Target, an EthD domain-containing protein from an unclassified Rhodococcus: MVKLIILIKRRPDITHAEFRDRYERHASLALNYLKDVLIDYRRSYPVKEHPYMSAETGIEPSQFEYDVVTEMRLRSKEDLNVLFSILAEPKVKEVIRADGETFQDPTSIRILVCEEERSKLSDDTVTF

Starting nanobody: EVQLVESGGGLVQAGGSLRLSCVASGIISDDDVMAWYRQPPGNERDWVATIIGDYTSYADSVKGRFTVSRDNAKNTLYLQMNSLEPEDTATYYCWDVIRDIWGQGTLVTVSS

The site combines target helices carrying Lys77, Leu80, Phe84 and Arg97 with a strand running from Arg110 to Val113. Numbering is sequential along each chain, not an antibody scheme.

All structures and binding changes here are computed, not measured. Each mutant is compared with the reference, the best nanobody so far.

## Mutant 1

Q: Does the p.Ile52Asn, p.Tyr55Asp mutant bind more tightly than the reference?

A: No, less tightly, by prediction. In the reference's CDR2, Ile52 rests on target Phe84 and Val113, while Tyr55 meets target Lys77 and Leu80, hydrogen-bonding to the lysine's backbone. The mutant has no reliable pose; small polar residues probably cover this greasy surface poorly.

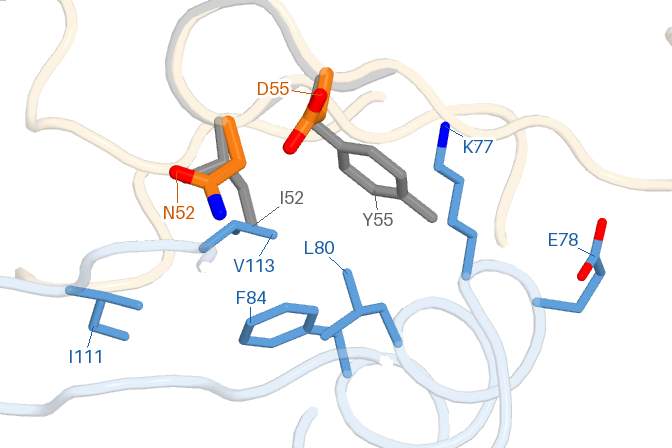
Mutations p.Ile52Asn and p.Tyr55Asp overlaid on the reference pose, with old side chains gray, new ones orange, and target residues including Lys77 and Phe84 blue. These views use one predicted model apiece and draw its polar contacts as dashes; the text counts only contacts that most of the models share.

## Mutant 2

Q: Is binding better after p.Ile52Val, p.Tyr55Val and p.Ser57Asp, or not?

A: Not; it is predicted to be worse. Binder Ser57 only grazes target Asn81, and both valines shrink contacting side chains. Lost packing is plausible, though the pose is uncertain.

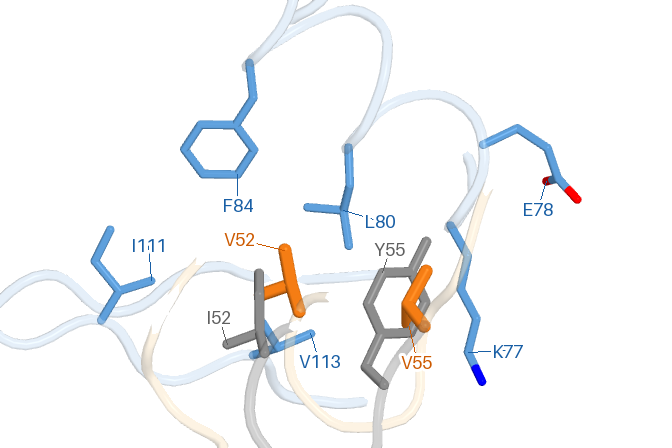
Mutations p.Tyr55Val and p.Ile52Val with target Lys77, Leu80 and Phe84.

## Mutant 3

Q: Does p.Ile52Phe do anything to binding at all?

A: Yes, it weakens predicted binding. The mutant cannot be placed confidently, but a ring may be too bulky beside target Phe84 and Val113.

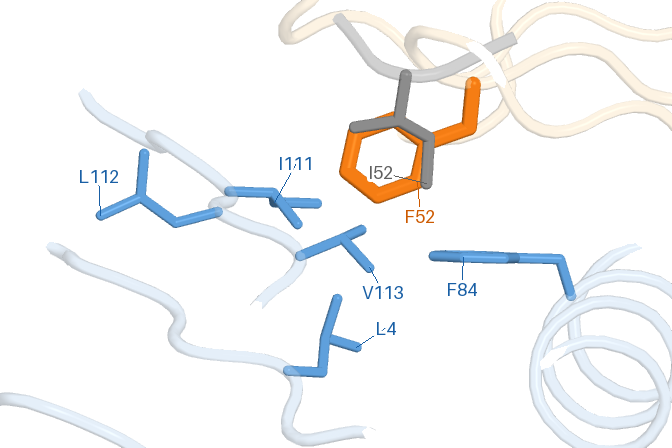
Mutation p.Ile52Phe with target Phe84, Ile111 and Val113.

## Mutant 4

Q: Should p.Ile52Met go into affinity maturation?

A: No; it seems to undermine modelled binding. No dependable pose emerges. Methionine is greasy but long and unbranched, suggesting that shape matters here too.

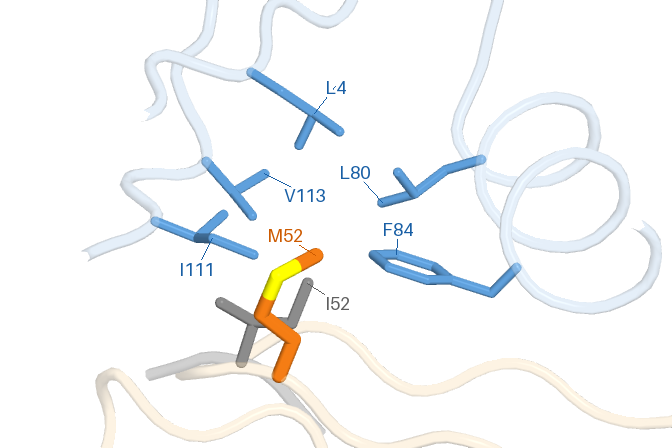
Mutation p.Ile52Met with target Phe84, Ile111 and Val113.

## Mutant 5

Q: Tighter or looser binding after p.Asp31Leu, p.Ile52Val and p.Ser57Arg?

A: Looser, as computed. CDR1 gives up an aspartate lying against target Arg110, while CDR2 gains a positive charge and a shorter residue 52. Without a trustworthy pose, the cause stays open.

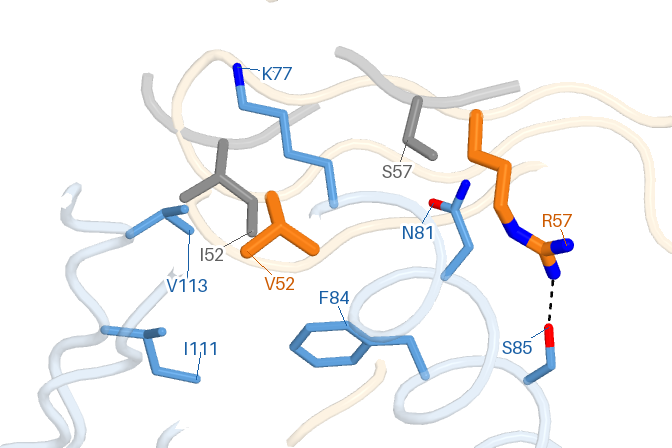
Mutations p.Ile52Val and p.Ser57Arg with target Asn81, Phe84 and Val113.

## Mutant 6

Q: Does the p.Ile52Leu, p.Ser57Gly mutant bind more tightly than the reference?

A: Yes, more tightly in the prediction, so it becomes the reference. Binder residue 52 trades target Phe84 for Ile111 and keeps Val113. Binder Gly57, like the serine, just brushes target Asn81. Leucine's branching may suit the strand, despite some lost CDR3 packing, but neither mutation is tested alone.

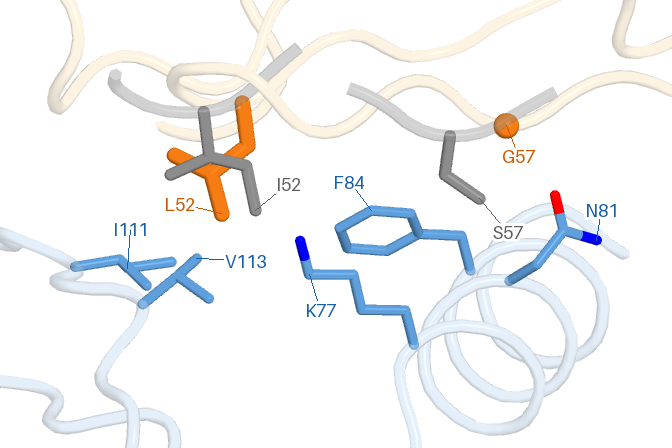
Mutations p.Ile52Leu and p.Ser57Gly with target Asn81, Ile111 and Val113.

## Mutant 7

Q: Is binding better after p.Asp31Leu, p.Asp32Gln and p.Tyr55Phe, or not?

A: Better, yes, as modelled, and all three carry forward. Unlike the aspartate, binder Gln32 hydrogen-bonds to the target backbone at Ile109 and Ile111 and leans on Arg110, which may explain the gain. Binder Phe55 loses tyrosine's hydrogen bond but adds target Val113. Binder Leu31 finds no lasting partner.

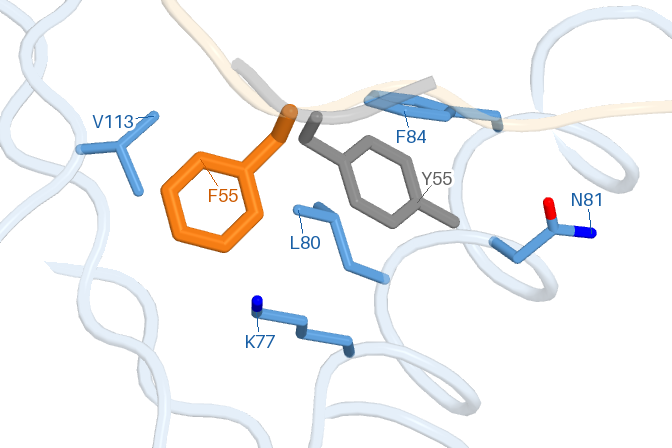
Mutation p.Tyr55Phe with target Lys77, Leu80 and Val113.

## Mutant 8

Q: Do p.Gln32Ala and p.Val97Pro affect binding at all?

A: Yes, they are predicted to weaken it. Alanine touches target Ile111 but loses glutamine's hydrogen bonds. In CDR3, residues 97 and 98 both lose backbone hydrogen bonds to target Arg97, perhaps because proline constrains the loop. Either loss could matter.

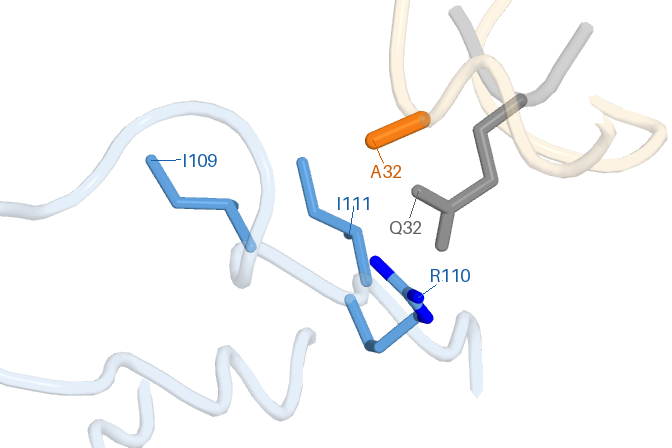
Mutation p.Gln32Ala with target Ile109, Arg110 and Ile111.

## Mutant 9

Q: Should p.Phe55Glu go into affinity maturation?

A: Yes; it seems to boost computed binding, and it joins the reference. Glutamate keeps the ring's contacts with target Lys77, Leu80 and Val113 and adds a salt bridge to that lysine. The charge pair apparently outweighs binder Ile98 losing its backbone hydrogen bond to target Arg97.

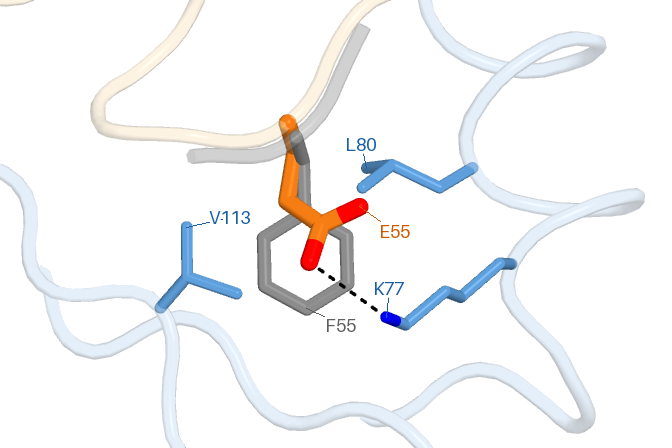
Mutation p.Phe55Glu with target Lys77, Leu80 and Val113.

## Mutant 10

Q: Tighter or looser binding after p.Gln32Tyr, p.Glu55Tyr and p.Gly57Ser?

A: Far looser, by prediction, with no settled pose. The glutamine against target Arg110 becomes a ring, and the glycine near target Asn81 gains a side chain. Removing the acid paired with target Lys77 is a likely contributor.

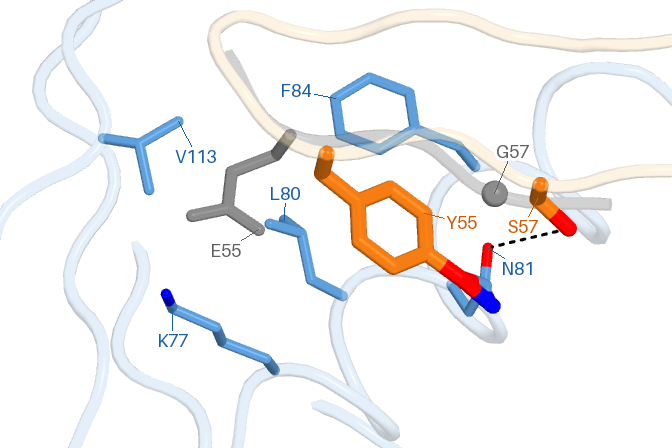
Mutations p.Glu55Tyr and p.Gly57Ser with target Lys77, Asn81 and Phe84.

## Mutant 11

Q: Does the p.Gln32His, p.Glu55Tyr mutant bind more tightly than the reference?

A: No, much less tightly, as modelled. Histidine hydrogen-bonds to the target backbone at Ile111, and tyrosine at Lys77. However, the salt bridge goes, and framework Trp47 leaves target Phe84 and Ser85. The new bonds apparently cannot compensate.

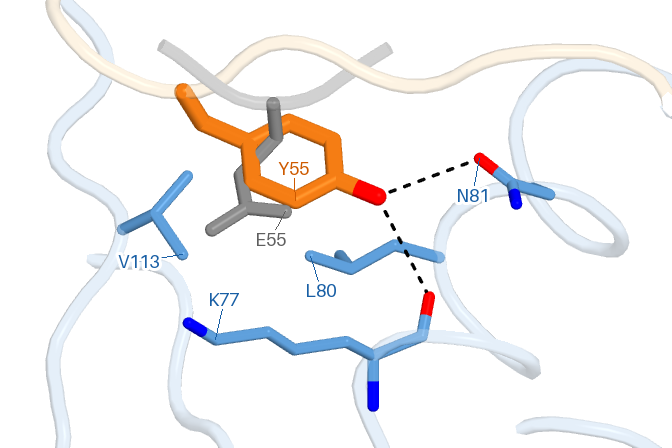
Mutation p.Glu55Tyr with target Lys77, Leu80 and Val113.

## Mutant 12

Q: Is binding better after p.Leu31Asp and p.Glu55Phe, or not?

A: Not; predicted binding is far worse. Binder Asp31 gains a salt bridge to target Arg110 and a backbone hydrogen bond to Ile111. Binder Phe55, though, leaves target Lys77 and Val113 for Asn81 and Phe84. One salt bridge seemingly cannot stand in for another.

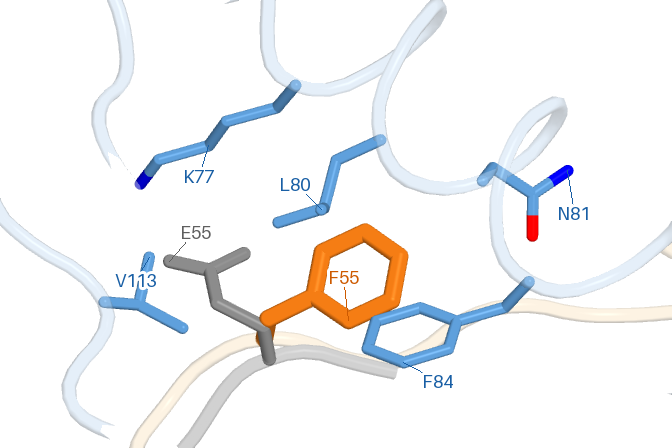
Mutation p.Glu55Phe with target Lys77, Asn81 and Phe84.

## Mutant 13

Q: Does p.Gln32Arg do anything to binding at all?

A: Yes, it greatly weakens computed binding. The pose is unresolved, but the glutamine it replaces lies against target Arg110, where a longer, positive side chain could be crowded or repelled.

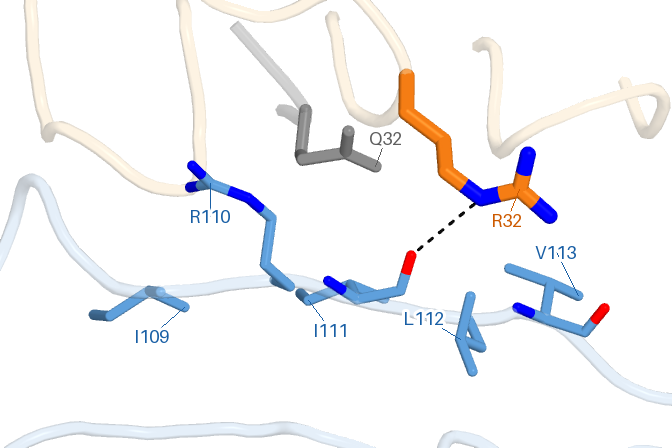
Mutation p.Gln32Arg with target Ile109, Arg110 and Ile111.

## Mutant 14

Q: Should p.Gln32Arg, p.Gly57Arg and p.Arg99Leu go into affinity maturation?

A: No; they seem to undermine predicted binding severely, leaving no convincing pose. Replacing binder Arg99 removes a like charge near target Arg110, but p.Gln32Arg is already costly alone. Binder Arg57 might also crowd target Asn81 and Phe84.

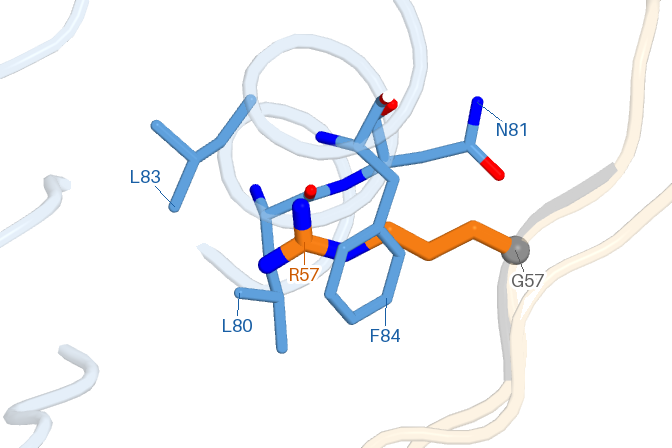
Mutation p.Gly57Arg overlaid on the reference pose, with target Asn81 and Phe84.

## Mutant 15

Q: Tighter or looser binding after p.Thr50Trp, p.Leu52Trp and p.Glu55Trp?

A: Much looser, as computed. The tryptophans keep the old packing partners and also reach target Val2, Leu4, Asn81 and Leu112. Yet the salt bridge to target Lys77 disappears, and binder Trp47 and Tyr58 lose helix contacts. The added bulk may displace these neighbors.

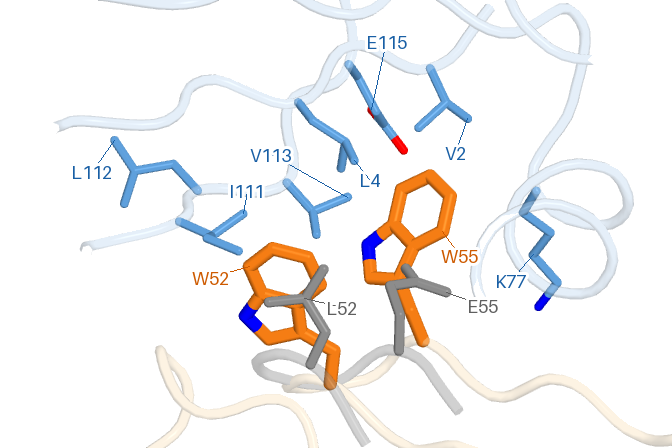
Mutations p.Leu52Trp and p.Glu55Trp with target Val2, Leu4, Lys77 and Val113.

## Mutant 16

Q: Does the p.Glu55Asp mutant bind more tightly than the reference?

A: No, far less tightly, by prediction. The charge stays, but the side chain is one carbon shorter. It may be unable to reach target Lys77 while covering Leu80 and Val113, though no reliable pose confirms this.

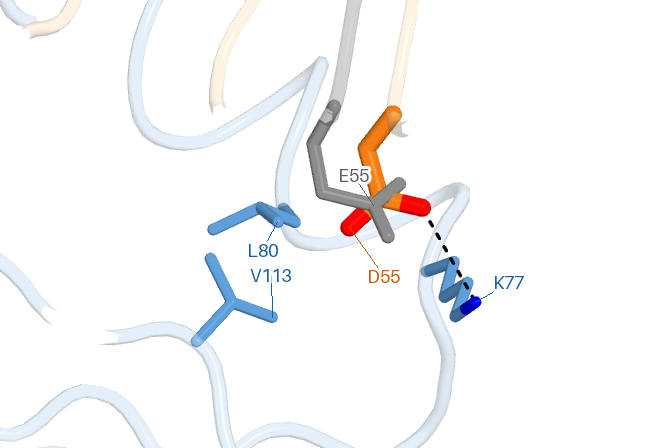
Mutation p.Glu55Asp with target Lys77, Leu80 and Val113.

## Mutant 17

Q: Is binding better after p.Val97Gly, or not?

A: Better, yes, as modelled, and the mutation is kept. The valine has no stable target contact, whereas the glycine's backbone hydrogen-bonds to target Arg97. Flexibility may help CDR3 settle, although framework Tyr37 loses its hydrogen bond to target Ala88.

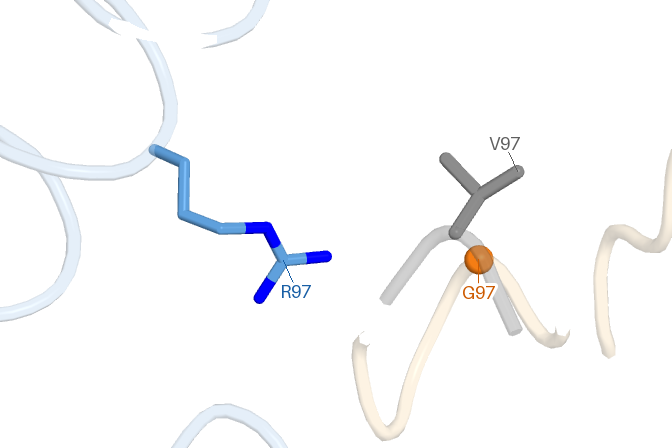
Mutation p.Val97Gly with target Arg97.

## What the target wants

The best design, predicted to bind far better than the start, carries p.Asp31Leu, p.Asp32Gln, p.Ile52Leu, p.Tyr55Glu, p.Ser57Gly and p.Val97Gly: EVQLVESGGGLVQAGGSLRLSCVASGIISDLQVMAWYRQPPGNERDWVATILGDETGYADSVKGRFTVSRDNAKNTLYLQMNSLEPEDTATYYCWDGIRDIWGQGTLVTVSS

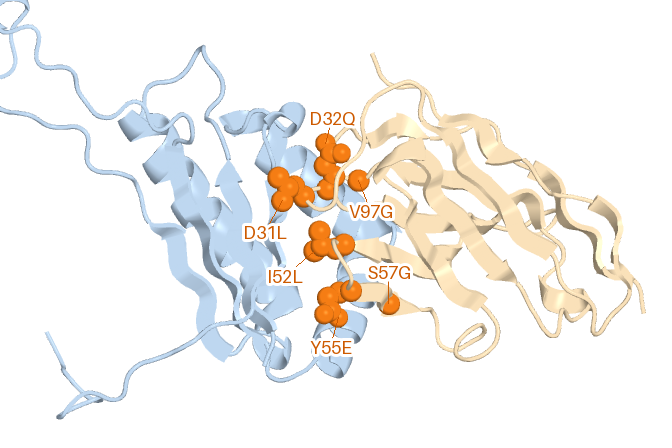
The final complex, with the target pale blue, the binder pale orange, and side chains that differ from the start as orange spheres.

The predictions favor a hydrophobic center bordered by matched charges. Binder Leu52 covers target Phe84, Ile111 and Val113, with binder Trp47 and Thr50 also against that phenylalanine. Binder Glu55 pairs with target Lys77, and binder Asp100 with target Lys93 and Arg97.

Single mutations support glutamate at binder position 55, apparently for both charge and reach, glycine at 97, and glutamine over arginine at 32, although that glutamine is not among the final contacts. Binder Leu31 ends up against target Arg110 and Leu112, but like binder Leu52 and Gly57, its benefit is never isolated.

The predictions argue against shortening or neutralizing binder Glu55, putting phenylalanine or methionine at 52, placing arginine at 32, or filling CDR2 with tryptophans simply to touch more surface.